# Designing a nanobody against a Bacteroidota acylphosphatase

Target acylphosphatase: MGLLSLFRRVKRMVTPVVPHPDHLHYSIHIRGRVQGVWFRSSAAKKARELNLKGFIRHNHYDSLQIEVEGQKEDLEAFIDWCKEGPPLAKVEDLTVEPGALQGYKGFVIQ

Starting nanobody (both chains are numbered sequentially): QVQLVESGGGLVQAGGSLRLSCAASGRTFSRATMGWFRQAPGKERDIVAAISSNGGRTYYADSVKGRFTISRDNAKNTVYLQMNSLKPEDTAVYYCNANWVDSYTGQDKESWGQGTQVTVSS

This is the structural model for those sequences.
């Protein structure tokens, strides 16, 4: 149920990307043995299979940052995958926070 | 920098065995997590097995557990894939991959070999 309309009149002054109820943004922070184990490439492959948009990057020597957008159910599946990660990864901590839609066009490795 | 060269592929009948080798050159082999991947025609490249840099941790895809064994010899800069009880569905190009963290930049690096064909006839 999107409230966005090209002809909306009353709230034109502040027009952030209006979320569709099921189109969301999550910030995901992952810590653990997550570098040197194909995490970024595996996450990108998984995100693309789920039609998710965003990016993944190293944050520190033992952590990763993911910004990801898409349908709620697909985001939940992606987060579940991230809890285990690729082979030989060990995810020790995973934090998810909602955020504002950014309108990413693809999923990229930074 | 790591250059990887696979060998040991070929044609084998179902039930047979092959041993793949991947020889690495360069100084990063002992720090790299090594993996074997395979790509069948029309399919995406999938992980088959992986081994940590010191050999203490291994992974196997469910489709190969109990039949394939990954090992490494860090003195020879070589990783192996022993493939037993081969099935026609194991037919693919097999690729060696090295993945490591660059000690200066902290970023993941990887290198792929050229691939070696394994064909399992029924």
């Amino acid at each position: 149920m999107g409230l966005l309309s090209l002809f909306r009149r009353v709230k034109r002054m502040v027009t952030p990307v209006v979320p569709h109820p099921d189109h969301l943004h999550y910030s995901i922070h992952i810590r653990g043995r997550v570098q040197g184990v194909w995490f970024r490439s595996s996450a990108a492959k998984k995100a693309r299979e789920l039609n998710l948009k965003g990016f993944i990057r190293h944050n520190h020597y033992d952590s990763l940052q993911i910004e990801v957008e898409g349908q709620k159910e697909d985001l939940e599946a992606f987060i579940d995958w991230c809890k285990e990660g690729p082979p030989l990864a060990k995810v020790e901590d995973l934090t998810v926070e909602p955020g504002a839609l950014q309108g990413y066009k693809g999923f990229v490795i930074q | 920098q790591v250059q990887l060269v696979e060998s040991g592929g070929g044609l084998v009948q179902a039930g047979g065995s092959l041993r793949l080798s991947c020889a690495a050159s360069g100084r990063t082999f002992s720090r790299a997590t090594m993996g074997w991947f395979r790509q069948a025609p029309g399919k995406e490249r999938d992980i088959v097995a992986a081994i940590s840099s010191n050999g203490g941790r291994t992974y196997y895809a469910d489709s190969v557990k109990g039949r394939f064994t990954i090992s490494r010899d860090n003195a020879k800069n070589t990783v192996y894939l022993q493939m037993n009880s081969l099935k026609p569905e194991d037919t693919a190009v097999y690729y060696c991959n090295a993945n490591w963290v660059d000690s200066y930049t902290g970023q993941d690096k990887e290198s792929w070999g050229q691939g070696t064909q394994v064909t399992v006839s029924s």

All structures and binding effects here are computed estimates that await experimental confirmation.

## Variant 1

All told, the M34T+N99D+G106S variant is predicted to bind more strongly, and becomes the parent sequence. In CDR3, binder N99 packs against target G36 and W38. In a shifted pose, D99 also hydrogen-bonds to the target's G36–W38 backbone and forms a salt bridge with target R40. A carboxylate suits backbone amides and arginine, so it probably drives the gain, although the changes are not tested separately.

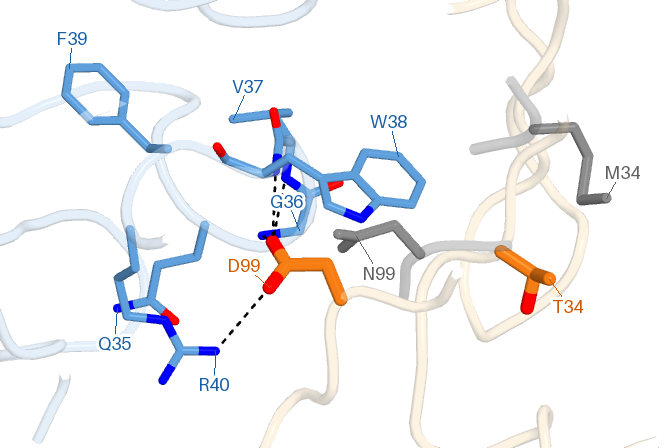
N99D and M34T near target G36, V37, W38 and R40, with old side chains gray, new ones orange and target residues blue. These views use one predicted model apiece and draw its polar contacts as dashes; the text counts only contacts that most of the models share.

## Variant 2

G35D+N97F+S103G is a large predicted loss for binding. Binder G35 and N97 lie at the edge of target W38, where a buried charge or bulky ring may not fit. No reliable pose emerges, and the parent sequence stands.

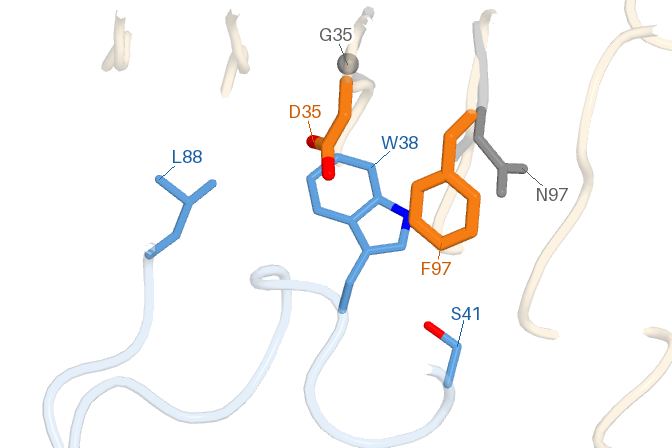
G35D and N97F on the parent's pose, near target W38, S41 and L88.

## Variant 3

Here is the call for T33A+W100G+Q107L: predicted binding is up, making this the parent sequence. Binder Q107 has no steady contact, whereas L107 packs against target W38 and S41, plausibly adding hydrophobic burial. Binder A33 hydrogen-bonds to target G36 through its backbone, needing no threonine hydroxyl, and G100 keeps the backbone bond to target R40. Binder N97 regains a hydrogen bond to target W38.

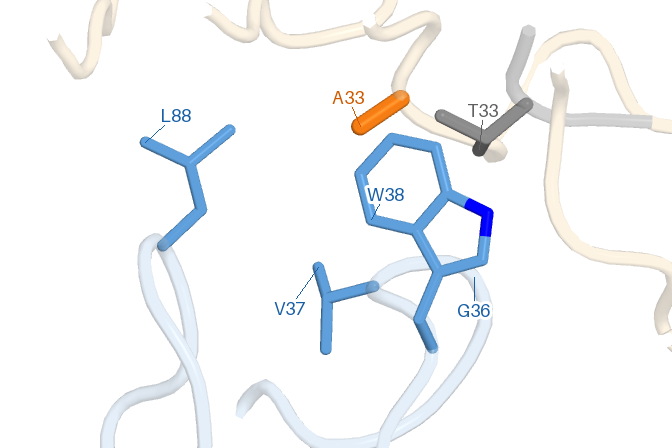
T33A beside target G36, V37 and W38.

## Variant 4

All told, the T34V+A50Y+A98M variant is expected to bind much more weakly. Binder A50, in CDR2, nestles against target W38 and L88, and tyrosine may overfill that space. Without a dependable pose, the cause remains uncertain.

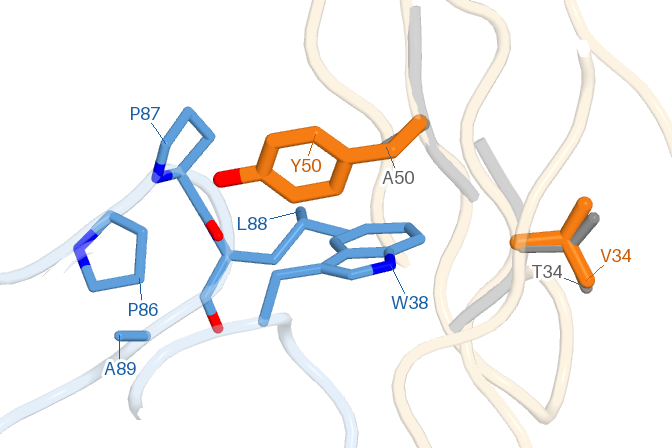
A50Y and T34V on the parent's pose, near target W38, P87 and L88.

## Variant 5

R31N+G35L+D99W+L107M is a large computed loss for binding, with no credible pose. Tryptophan removes the binder D99 carboxylate that bonds to the target's V37 and W38 backbone, while leucine at binder position 35 may crowd target W38.

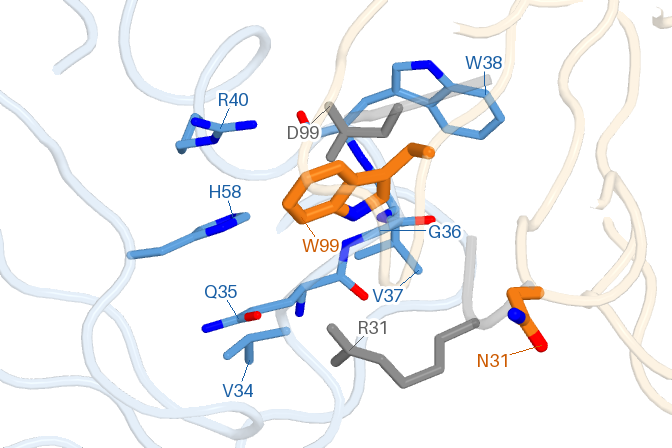
D99W and R31N on the parent's pose, near target G36, V37, W38 and R40.

## Variant 6

Here is the call for A50V+I51L+R57Y: predicted binding is sharply down. Binder V50 still contacts target W38 and L88, but Y57 only grazes target R33, which R57 packs against. The bonds from binder A33 to target G36 and binder N97 to target W38 disappear, suggesting that valine's extra bulk unseats them.

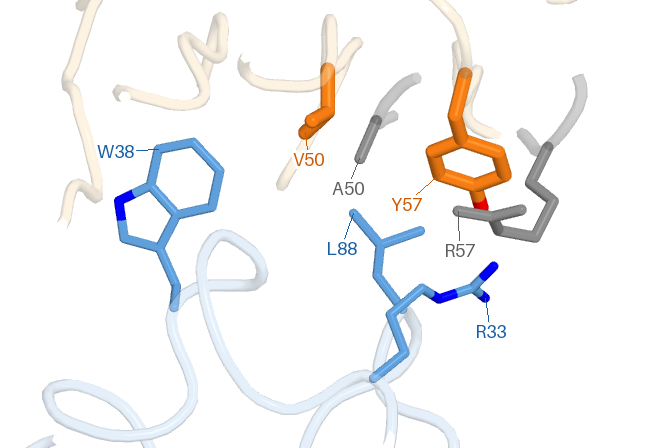
A50V and R57Y near target R33, W38 and L88.

## Variant 7

All told, the S52E+R57Y+N97Q variant binds far more weakly in the model. Binder E52 gains a salt bridge with target R33, Y57 trades target R33 for L88, and Q97 keeps the hydrogen bond to target W38. Binder D99 loses its packing against target V37, but these contacts hardly explain so large a drop.

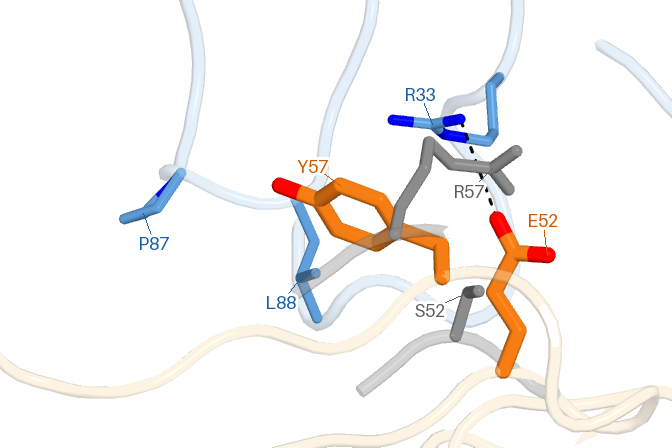
R57Y and S52E near target R33, P87 and L88.

## Variant 8

T58P+A98I+L107V is a predicted loss for binding. Binder L107 reaches target W38 and S41, whereas the shorter valine reaches only S41, which may account for the decline. Binder R57 also stops packing against target R33.

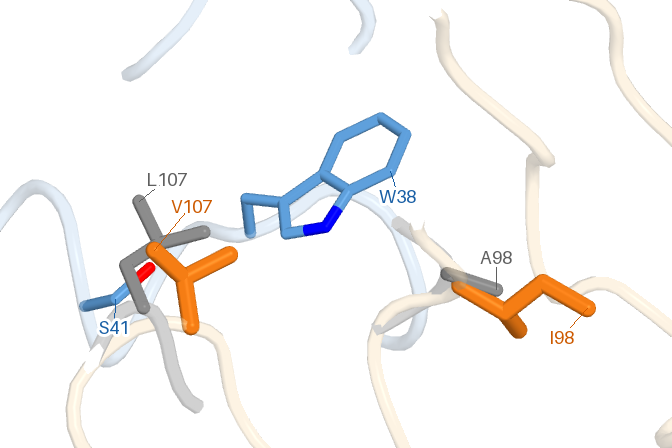
L107V and A98I near target W38 and S41.

## Variant 9

Here is the call for A33D+R57S+D99N: computed binding is far down, and no convincing pose is found. Aspartate at binder position 33 puts charge where alanine meets target W38, and D99N removes the charge facing the target's backbone. Either could be costly.

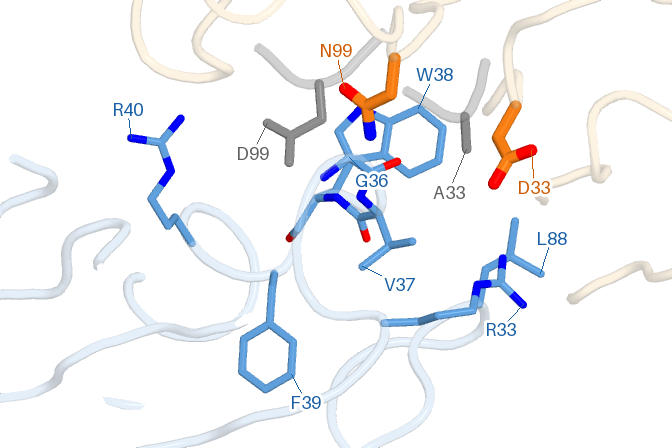
D99N and A33D near target G36, V37, W38 and R40.

## Variant 10

All told, the A32H+A33N+N97L+A98F variant is predicted to bind much more weakly. Binder A32 and A33 sit against target G36, where larger residues probably cannot fit, and leucine cannot make binder N97's hydrogen bond to target W38. The pose is unresolved.

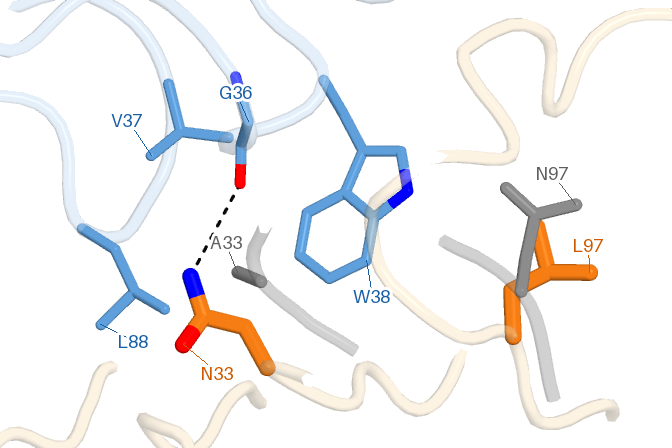
A33N and N97L near target G36, V37 and W38.

## Variant 11

S52T+N97K+L107I is a large expected loss for binding. Binder T52 gains packing against target L88, but K97 loses the hydrogen bond to target W38 and I107 loses contact altogether. Hydrophobicity alone seems insufficient at position 107, since isoleucine differs from leucine only in branching.

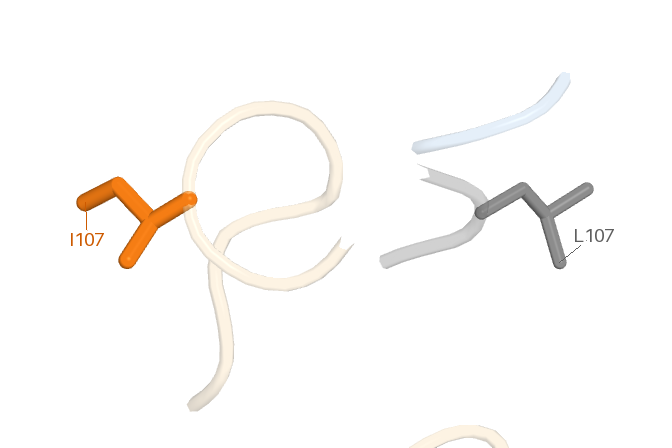
L107I with the parent laid onto the new pose, and no target residue close enough to draw.

## Variant 12

Here is the call for Y59K+D99N+V101I: predicted binding is steeply down. Binder N99 lacks aspartate's bonds to the target's V37 and W38 backbone, and K59 keeps target P87 but loses L88. The pose shifts, breaking binder A33's bond to target G36 and binder E44's salt bridge with target K45.

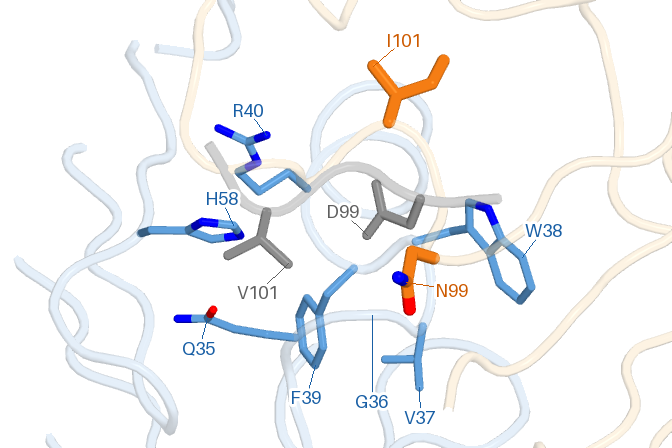
D99N and V101I near target G36, V37, W38 and R40.

## Variant 13

All told, the D99N+G100M+V101S variant is computed to bind far more weakly. Binder N99 still packs against target G36 and W38 but again lacks the backbone bonds, and M100 loses the bond to target R40. The pose shifts here too, suggesting that the aspartate anchors the interface.

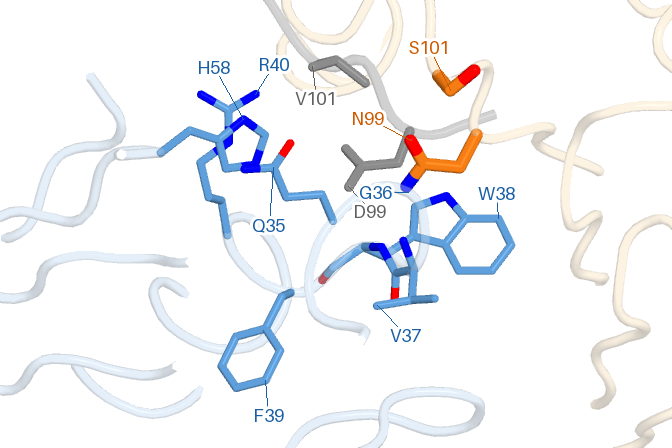
D99N and V101S near target G36, V37, W38 and R40.

## Variant 14

T34I+I51T+L107Q is a modelled loss for binding. Back as glutamine, binder residue 107 leaves target W38 and S41 and only brushes target Q110. The pose moves and binder A33 loses its bond to target G36, consistent with leucine helping to hold the binder in place.

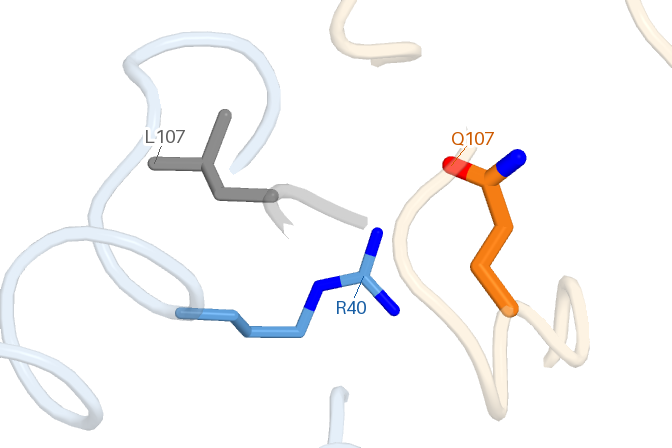
L107Q near target R40, with the parent laid onto the new pose.

## Variant 15

Here is the call for A32S+G35E+R57G+L107S: expected binding is far down, with no trustworthy pose. Glutamate at binder position 35 brings bulk and charge beside target W38, while serine at 107 gives up leucine's surface against the same ring. Both are plausible causes.

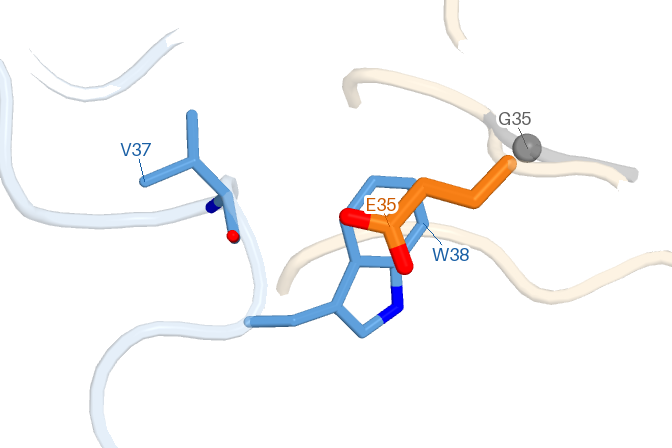
G35E on the parent's pose, near target V37 and W38.

## Variant 16

All told, the S52Y+R57S+V101T+Y104K variant is predicted to bind more strongly, and becomes the parent sequence. Binder S52 only skims target L88, whereas Y52 packs against target R33 and V37. Binder R57 holds a like charge near target R33, and S57 replaces that likely repulsion with a hydrogen bond. Binder T101 and K104 make little or no contact, but neighboring T105 and S106 gain hydrogen bonds to target S41 and W38, respectively. The credit cannot be divided among the changes.

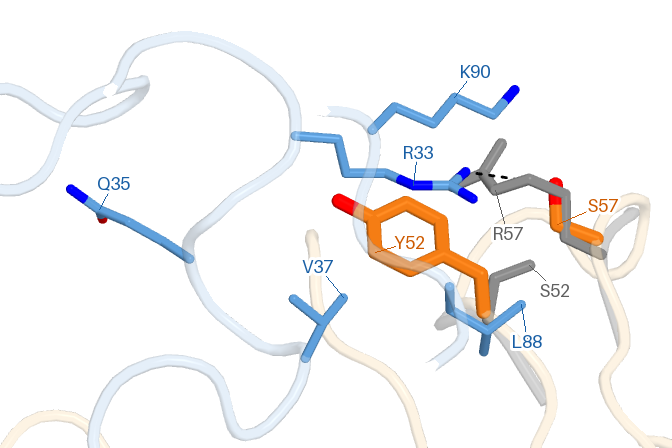
R57S and S52Y near target R33, V37 and L88.

## Variant 17

T34G+Y52I+D102Y+L107S is a large predicted loss for binding. Binder I52 keeps target R33 but swaps V37 for L88, and S107 loses contact. Binder Y102 packs against target R40, S41 and I109 in place of a backbone bond to R40. This apparently cannot offset a shifted pose in which binder S57, T105 and S106 lose their hydrogen bonds.

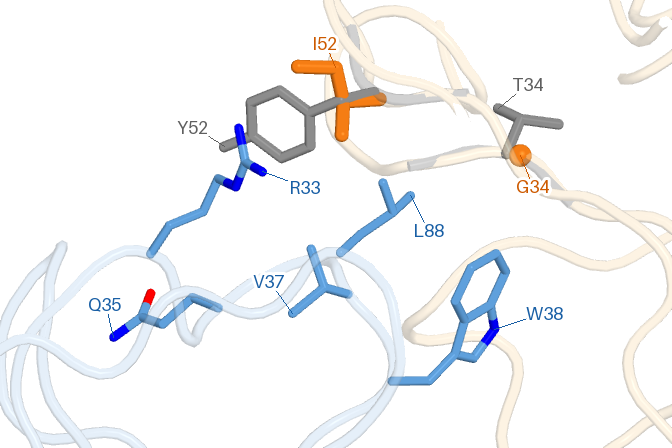
Y52I and T34G near target R33, V37, W38 and L88.

## Variant 18

Here is the call for R31V+N97W+T101Y: modelled binding is sharply down, and no firm pose results. Binder R31 and T101 make only marginal contact, so the likelier cause is a bulky tryptophan where binder N97 hydrogen-bonds to target W38.

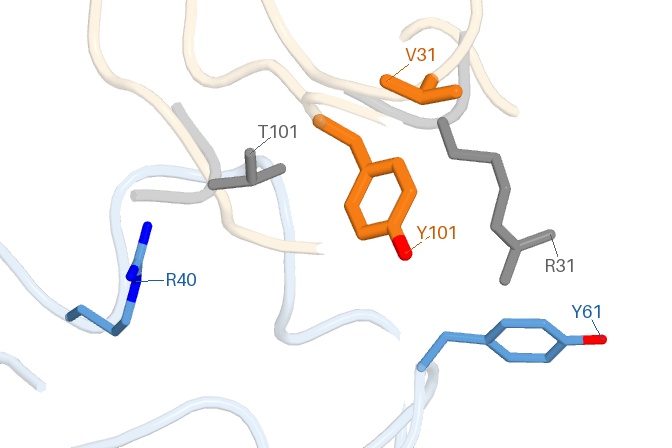
T101Y and R31V on the parent's pose, near target R40 and Y61.

## Variant 19

All told, the T34M+Y52S+D99N variant is expected to bind much more weakly, with no reliable pose. These reversions remove binder Y52's ring from target R33 and V37, along with the D99 charge that pairs with target R40. Both losses probably contribute.

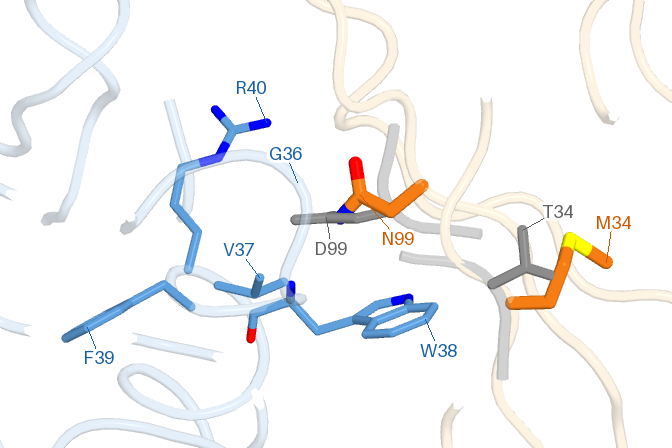
D99N and T34M near target G36, V37, W38 and R40.

## The final design and the target's preferences

Variant 16 is the best overall, carrying T33A+M34T+S52Y+R57S+N99D+W100G+V101T+Y104K+G106S+Q107L. It is predicted to bind far more strongly than the starting design, with moderate confidence in its interface.

Final nanobody: QVQLVESGGGLVQAGGSLRLSCAASGRTFSRAATGWFRQAPGKERDIVAAIYSNGGSTYYADSVKGRFTISRDNAKNTVYLQMNSLKPEDTAVYYCNADGTDSKTSLDKESWGQGTQVTVSS

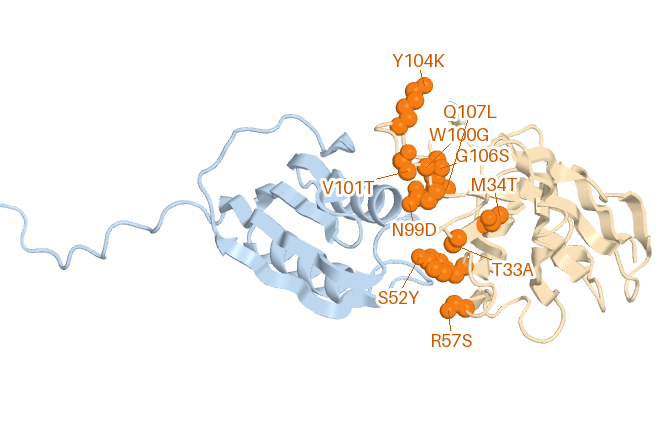
The final complex, with the target pale blue, the binder pale orange and side chains that differ from the start as orange spheres.

The predictions favor a close fit around the target's G36–W38 loop, although every change is judged in combination with others. Binder position 99 prefers aspartate, which engages that loop's backbone and target R40. Around target W38, the favored binder residues are small alanines at 33 and 50, the framework ring of F37, hydrogen-bonding N97 and S106, and leucine at 107.

Near target R33, the predictions favor an aromatic residue at binder position 52 paired with a small, neutral hydrogen-bonding one at 57. At the margins, binder Y59 covers target P87 and L88, binder E44 pairs with target K45, binder T105 bonds to target S41, and the backbone of binder G100 and D102 holds target R40.

The changes to avoid are added bulk or charge at binder positions 32, 33, 35, 50 and 97, loss of the carboxylate at 99, and shorter, β-branched or polar replacements for L107. Each appears only in variants predicted to bind more weakly.